Side-chain replacements in an antibody Fv against phosphoribosyl-AMP cyclohydrolase

The target is phosphoribosyl-AMP cyclohydrolase: MDKTIDDIDFEKSGGLVPVIVQDANTKEVLTLAYSNRESLELAKKTRKSWFYSRSRNKLWMKGEESGNTQEIKEILVDCDSDAIIYLVEPSGPACHTGERVCFHNELK

The starting Fv, numbered sequentially along each chain, is: VH: QVQLVQSGAEVKKPGASVKVSCKAFGYILSDYSMHWVRQAPGQGLEWVGWIFKHFGVTKYAQKFQGRVTMTRDTSISTAYMELSRLRSDDTAVYYCARDDDNEDNFIMDVWGQGTMVTVSS VL: DIQMTQSPSSVSASVGDRVTIACRASQDISNYLNWYQQRPGKAPQLLIYAADNLQSGVPSRFSGSGSGTDFTLTINSLQPEDFATYYCQQDRDLPLTFGGGTKLEIK

The two are predicted to dock like this:
Amino acid sequence: MDKTIDDIDFEKSGGLVPVIVQDANTKEVLTLAYSNRESLELAKKTRKSWFYSRSRNKLWMKGEESGNTQEIKEILVDCDSDAIIYLVEPSGPACHTGERVCFHNELK
Amino acid sequence: QVQLVQSGAEVKKPGASVKVSCKAFGYILSDYSMHWVRQAPGQGLEWVGWIFKHFGVTKYAQKFQGRVTMTRDTSISTAYMELSRLRSDDTAVYYCARDDDNEDNFIMDVWGQGTMVTVSS
Amino acid sequence: DIQMTQSPSSVSASVGDRVTIACRASQDISNYLNWYQQRPGKAPQLLIYAADNLQSGVPSRFSGSGSGTDFTLTINSLQPEDFATYYCQQDRDLPLTFGGGTKLEIK
């Protein structure tokens, strides 16, 4: 069943939901970030990865300064409507360290 | 009826700033995004920037980055565009235009009447 | 940035004529294309959104077509009030960009 922004359970986690960012072509998981309602509305409006920064208490768009933007091809919602996936076409590295993906270290 | 009414014409010298106001009637200002578009005499339309509904996130065209600020005061239902360090090629009519608030597009459905800003020595 | 090219820059026509105006995007914009009409001394007014949808109150003699990079505005049976300047505008990405305009003049 298709979902709308109103179906997303922001209240469960204090106004935020986790967002998995995944390469639409390779299916690699690029990063994990968080969105509130407003950043999800911006993401739909602009088709770019928008997030909410808990540490800076503000909205931000991936690649806003670097140019490494992420064009959203599809937004997926989990069964409980408490997590989402942005399927994106990245224009550069997803990780602030310059790595293609943020999940490149192993837990032993 | 939904309407946008802008402030009157301005004459400025190079290096000055101008702040154009746009008062909204017939709707709640913060429920809709607002665009600013300019038109130099005898020329086409040029997008200046946009302020997103509710949180007021802004995006500006690159050529205005660092010189333009878009704000609003919801208590008086008024949006503002301020352009600093004016140059003669900033001479134009400046329009405010309401975004119709569709999720995946940017449609300017209601326009103000325009404010002429003339920059001359 | 997505650049929009409009042609012709001007056209002369008579009342009752059929006129077409072309708009080309520098990259694929799907159907994210709007058309505006601007009468002399007035603000622009929305005519068509999403390439082919008429805005409420716009006469049916206006129509839009196209997808991808090539778009057309057609005015069937021109009326005196249709003599104005027409602009296409892409809304796929910020910054929003307009075509250079097409001035439609009475012959």

However plausible they seem, the structures and binding effects described here are computed predictions, and none has been measured.

1. Heavy-chain F106D scores below the starting sequence, which remains the working design. The phenylalanine, in CDR-H3, rests against target K45 and T46 at the end of a helix. The mutant has no reliable modelled pose, but a small, charged carboxylate is probably a poor substitute for the ring's broad nonpolar surface.

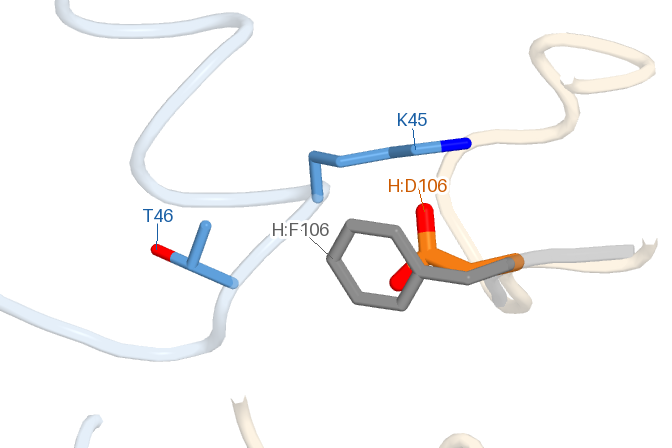
Heavy-chain F106D is laid onto the earlier pose, with the old side chain gray, the new one orange, and target K45 and T46 blue. Throughout, dashed lines are the polar contacts of just the one model drawn; the discussion ignores those that don't recur across predictions.

2. Heavy-chain N102D/light-chain D93W is far inferior by the score. In the working design, heavy-chain N102 of CDR-H3 makes a backbone hydrogen bond with target K45, while light-chain D93 of CDR-L3 only grazes target R47 and K48. The mutant cannot be placed with confidence, and the effects of the new charge and the bulky indole cannot be separated.

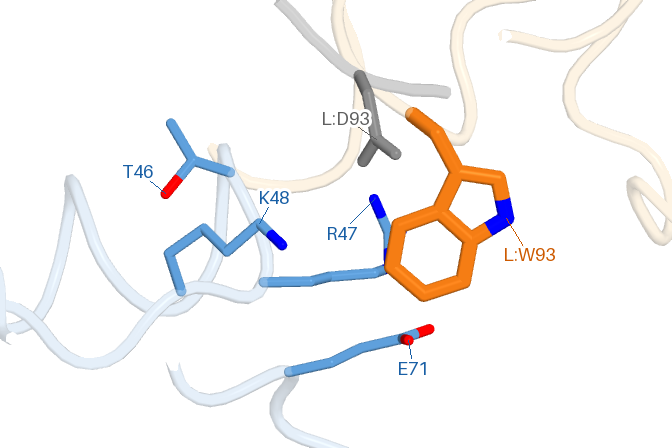
Light-chain D93W is shown with target T46, R47, K48 and E71.

3. Heavy-chain S33D/F52W scores below the working design. Heavy-chain S33 of CDR-H1 has no lasting contact with the target, whereas F52 of CDR-H2 lies against target E41 and L42. A larger ring might crowd that helix, but the mutant's pose is uncertain and either replacement could be responsible.

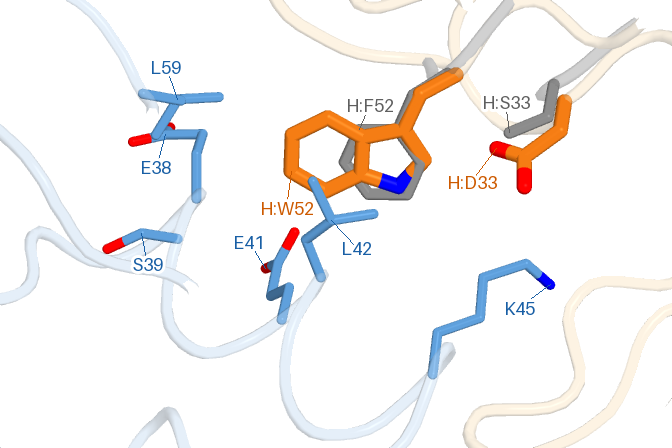
Heavy-chain S33D/F52W is shown with target residues including E38, E41, L42 and K45.

4. Heavy-chain D104S scores about level with the working design and is not kept. Serine preserves the backbone hydrogen bond between this CDR-H3 position and target R47, which suggests that the carboxylate adds little in this setting.

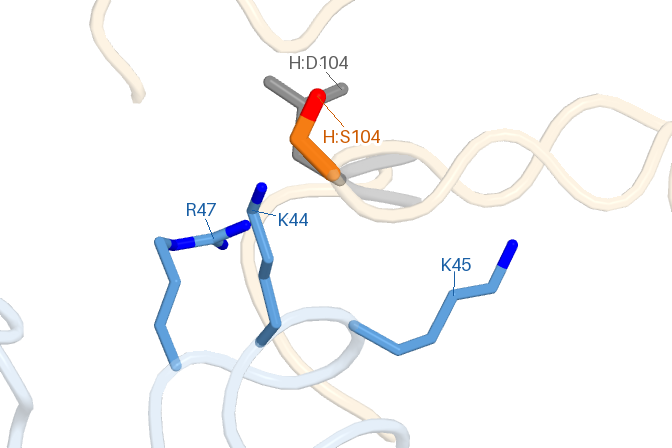
Heavy-chain D104S appears beside target K44, K45 and R47.

5. Heavy-chain N105Y is superior by the score and becomes the working design. Both residues make a backbone hydrogen bond from CDR-H3 to target K45, so the differences lie elsewhere. Heavy-chain D104 trades its backbone hydrogen bond with target R47 for a salt bridge with target K44, while heavy-chain F52 and V57 lose their packing against target E41 and L42, respectively. The tyrosine may help indirectly by settling the loop differently, since its own contacts do not explain the gain.

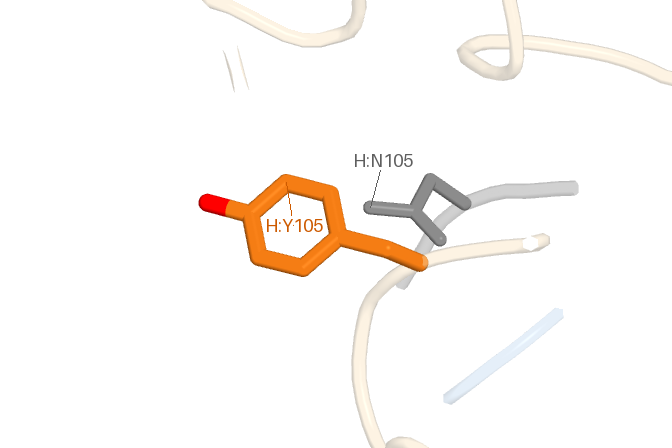
Heavy-chain N105Y is shown with no target residue near enough to draw.

6. With heavy-chain N102S the score is essentially unchanged, and asparagine stays. Serine keeps the backbone hydrogen bond with target K45, although heavy-chain V57 slips away from target L59. A small, neutral polar residue appears sufficient here.

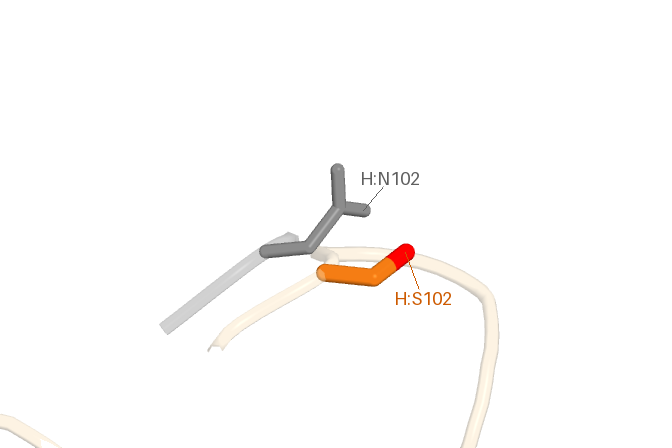
Heavy-chain N102S appears without target residues, as none lies close by.

7. Light-chain Y32E scores much the same as the working design and is not carried forward. The CDR-L1 tyrosine leans on target R47, whereas glutamate finds no steady partner despite its complementary charge. Light-chain R92 also loses its salt bridge with target E71, while heavy-chain F52 gains packing against target E38. The lost light-chain contacts may be minor, or the gain may offset them.

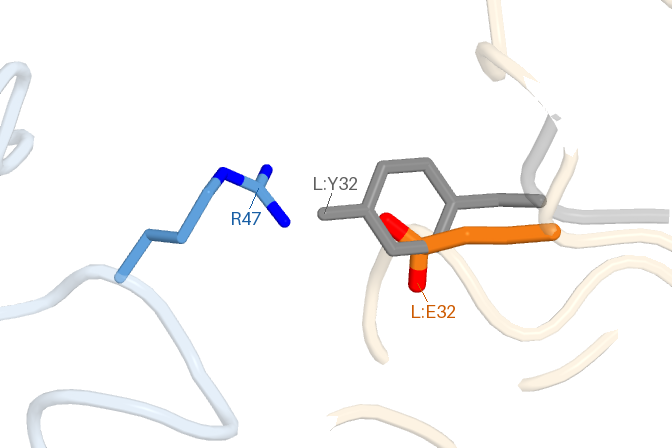
Light-chain Y32E is shown with target R47.

8. Heavy-chain W50Q/V57S scores far below the working design. In CDR-H2, heavy-chain W50 covers target L42 and K45, and heavy-chain V57 meets the target's strand residues W50 and L59. With smaller polar side chains at both positions, no dependable pose emerges. Loss of hydrophobic packing is the likely cause, though the share of each replacement is unknown.

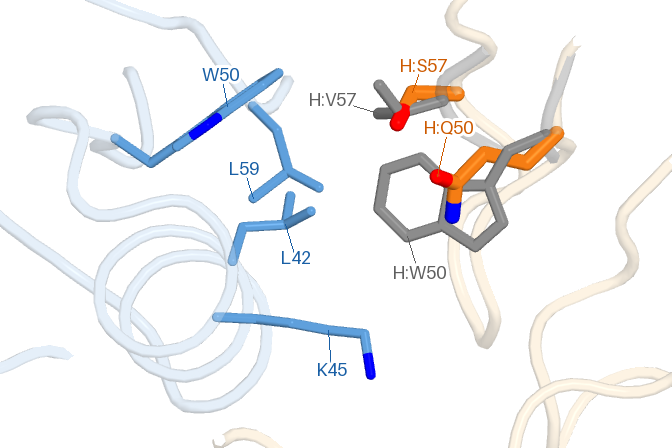
Heavy-chain W50Q/V57S is laid onto the earlier pose beside target L42, K45, W50 and L59.

9. Heavy-chain S33D, now alone, scores far above the working design and is carried forward with N105Y. Where serine had no steady contact, aspartate forms a salt bridge with target K45, and heavy-chain F52 gains packing against target E38. The lysine already pairs with heavy-chain D99 and seems to welcome more negative charge. This casts suspicion on F52W in mutant 3, although that mutant also lacks N105Y.

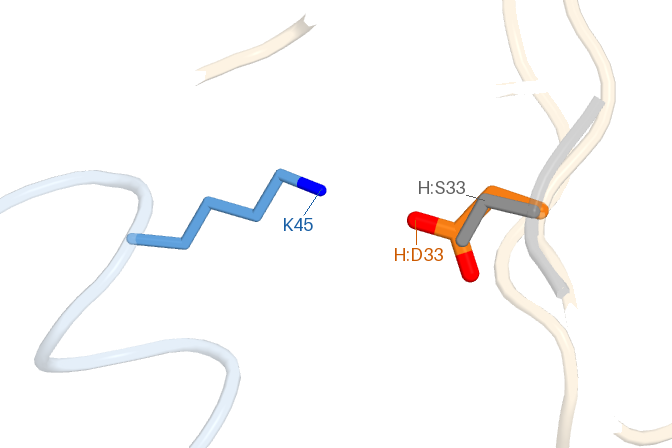
Heavy-chain S33D appears beside target K45.

10. Heavy-chain D99E is greatly inferior by the score. Either acid at this CDR-H3 position forms a salt bridge with target K45. With glutamate, however, heavy-chain Y105 loses its backbone hydrogen bond with that lysine, and light-chain Y32 loses a hydrogen bond with target R47. The extra methylene probably displaces neighbouring residues, outweighing any relief as light-chain D93 parts from the similarly charged target E71.

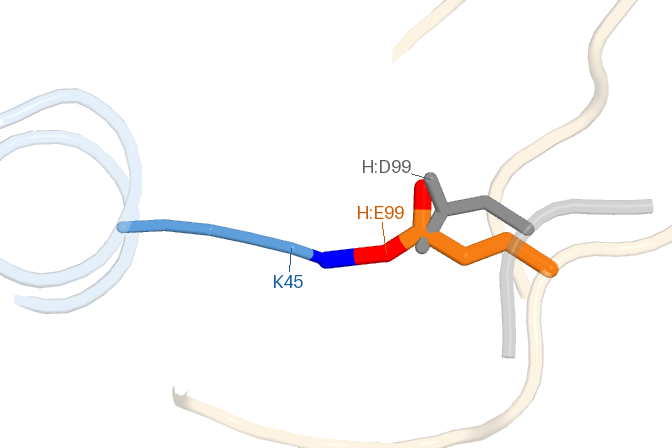
Heavy-chain D99E is shown with target K45.

11. Heavy-chain H54S/D100S scores above the working design, and both replacements are kept. In CDR-H2, histidine packs against target E38, which serine only brushes. In CDR-H3, both the old and new residues have only marginal contact with target K45. Light-chain R92 is no longer near the like charge of target K73, which may help, but the contacts offer no clear explanation and neither replacement can be credited alone.

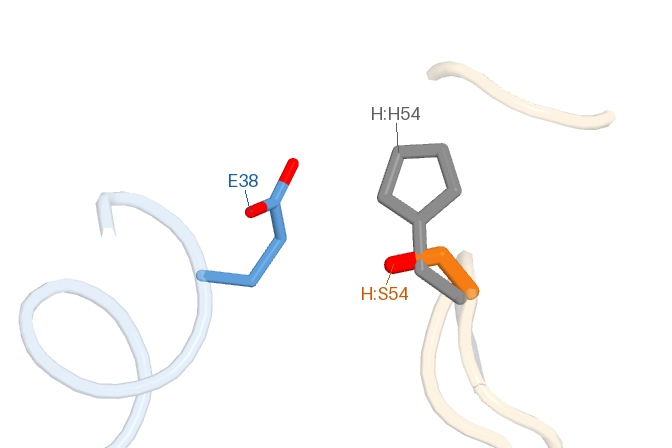
Heavy-chain H54S appears beside target E38.

12. Light-chain R92H roughly ties with the working design, so arginine stays in CDR-L3. Histidine retains the backbone hydrogen bond with target R47. It gives up the salt bridge with target E71 but also removes a positive charge from beside target R47, and these effects may cancel.

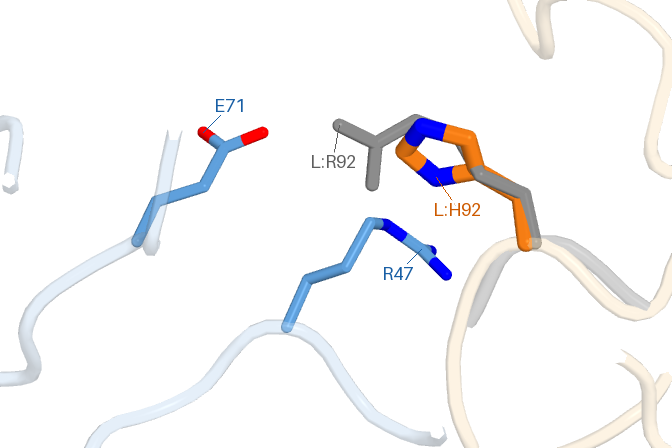
Light-chain R92H is shown with target R47 and E71.

13. Heavy-chain N102Q scores far below the working design. Glutamine only skims target K45, losing the backbone hydrogen bond that asparagine and serine both support, and light-chain Y32 loses its hydrogen bond with target R47. Heavy-chain gains do not compensate: a D33 salt bridge and an E103 main-chain hydrogen bond with target K45, and V57 packing against target L42. The longer amide probably fits the loop poorly.

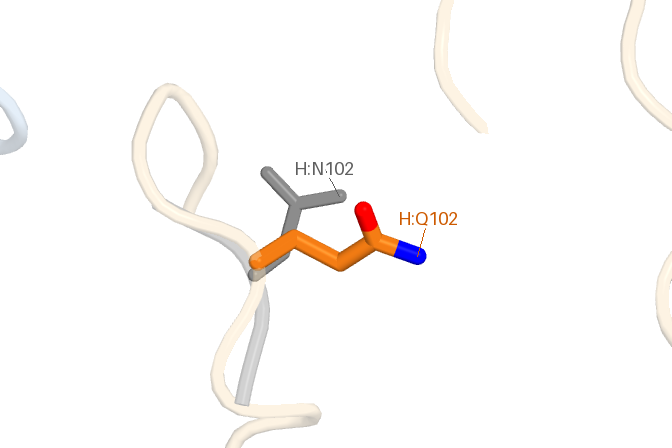
Heavy-chain N102Q is shown with no target residue within drawing distance.

14. By the score, heavy-chain F55L is inferior to the working design. The CDR-H2 phenylalanine spans target E38, Y52 and L59, while leucine reaches only Y52 and L59. Light-chain R92 gains packing against target R47, but the ring's reach from helix to strands appears to matter more.

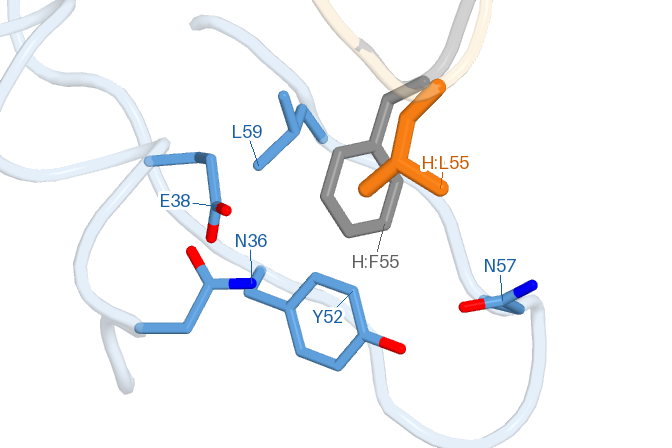
Heavy-chain F55L appears among target N36, E38, Y52, N57 and L59.

15. Heavy-chain D104N/F106M scores below the working design. Asparagine forfeits the aspartate's salt bridge with target K44, and methionine keeps the packing against target K45 but not T46. Heavy-chain D33 gains a salt bridge with target K45, yet heavy-chain N102 and Y105 lose their backbone hydrogen bonds with it, and light-chain D93 loses a salt bridge with target R47. CDR-H3 seems less well seated, through either replacement or both.

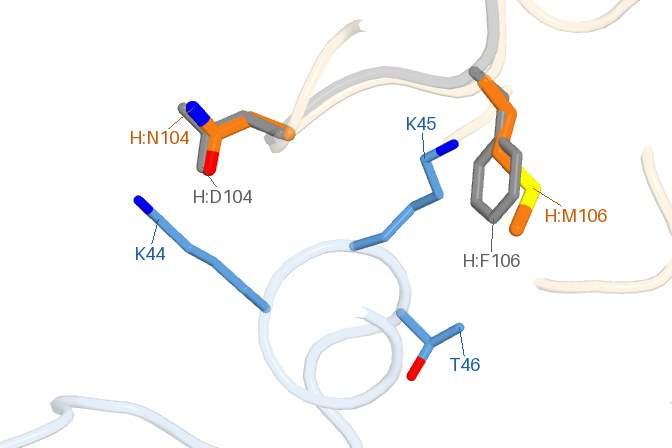
Heavy-chain D104N/F106M is shown with target K44, K45 and T46.

16. Heavy-chain K53V proves far inferior by the score. The CDR-H2 lysine forms a salt bridge with target E41, while the short, uncharged valine makes no persistent contact. New packing of light-chain R92 against target R47 does not make up for it, suggesting that the ion pair is important.

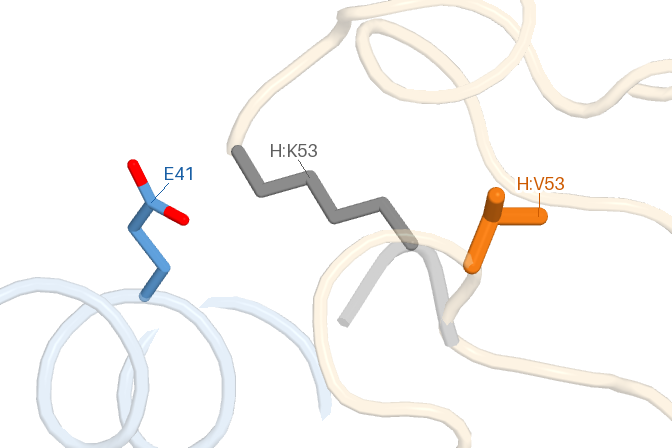
Heavy-chain K53V appears with target E41.

17. Heavy-chain V57W/light-chain D93Y scores far below the working design. The valine fits against target W50 and L59, and the aspartate pairs with target R47. The mutant yields no trustworthy pose, so crowding by the indole and loss of the charge are both possible causes.

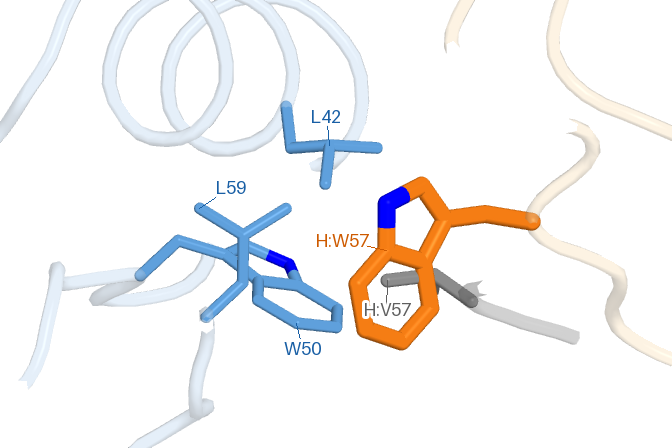
Heavy-chain V57W is shown with target L42, W50 and L59.

The best design of the series carries heavy-chain S33D/H54S/D100S/N105Y, scores far above the start and has a confidently modelled interface. Its sequence is: VH: QVQLVQSGAEVKKPGASVKVSCKAFGYILSDYDMHWVRQAPGQGLEWVGWIFKSFGVTKYAQKFQGRVTMTRDTSISTAYMELSRLRSDDTAVYYCARDSDNEDYFIMDVWGQGTMVTVSS VL: DIQMTQSPSSVSASVGDRVTIACRASQDISNYLNWYQQRPGKAPQLLIYAADNLQSGVPSRFSGSGSGTDFTLTINSLQPEDFATYYCQQDRDLPLTFGGGTKLEIK

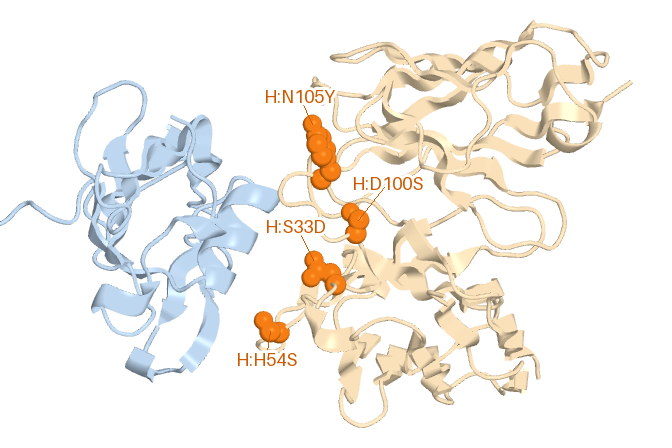
The whole complex shows the target in pale blue and the Fv in pale orange, with heavy-chain S33D/H54S/D100S/N105Y as orange spheres.

The predictions favor a binder that matches the charges along the target helix bearing E41, K44 and K45. On the heavy chain, this means lysine at 53 for target E41, acids at 103 and 104 for target K44, and aspartate at 99 for target K45. Aspartate at heavy-chain 33 is strongly favored too, although its salt bridge with target K45 comes and goes and is not a steady feature of the final model. CDR-H3 does best with a small, neutral polar residue at 102 and tyrosine at 105. The serines at heavy-chain 54 and 100 are supported only as a pair.

Around these charges, the predictions favor aromatic rings at heavy-chain 50, 52, 55 and 106 and a compact valine at 57, covering target E38, L42, K45, T46, W50, Y52 and L59. Of these positions, only 55 and 106 are tested singly. Near target R47, light-chain 32 and 92 tolerate the replacements tried, while both mutants with an aromatic at light-chain 93 fare badly, each alongside another change. For predicted binding, the changes to avoid are removing the lysine that pairs with target E41, making the packing residues small or polar, and lengthening heavy-chain 99 or 102 by even one methylene.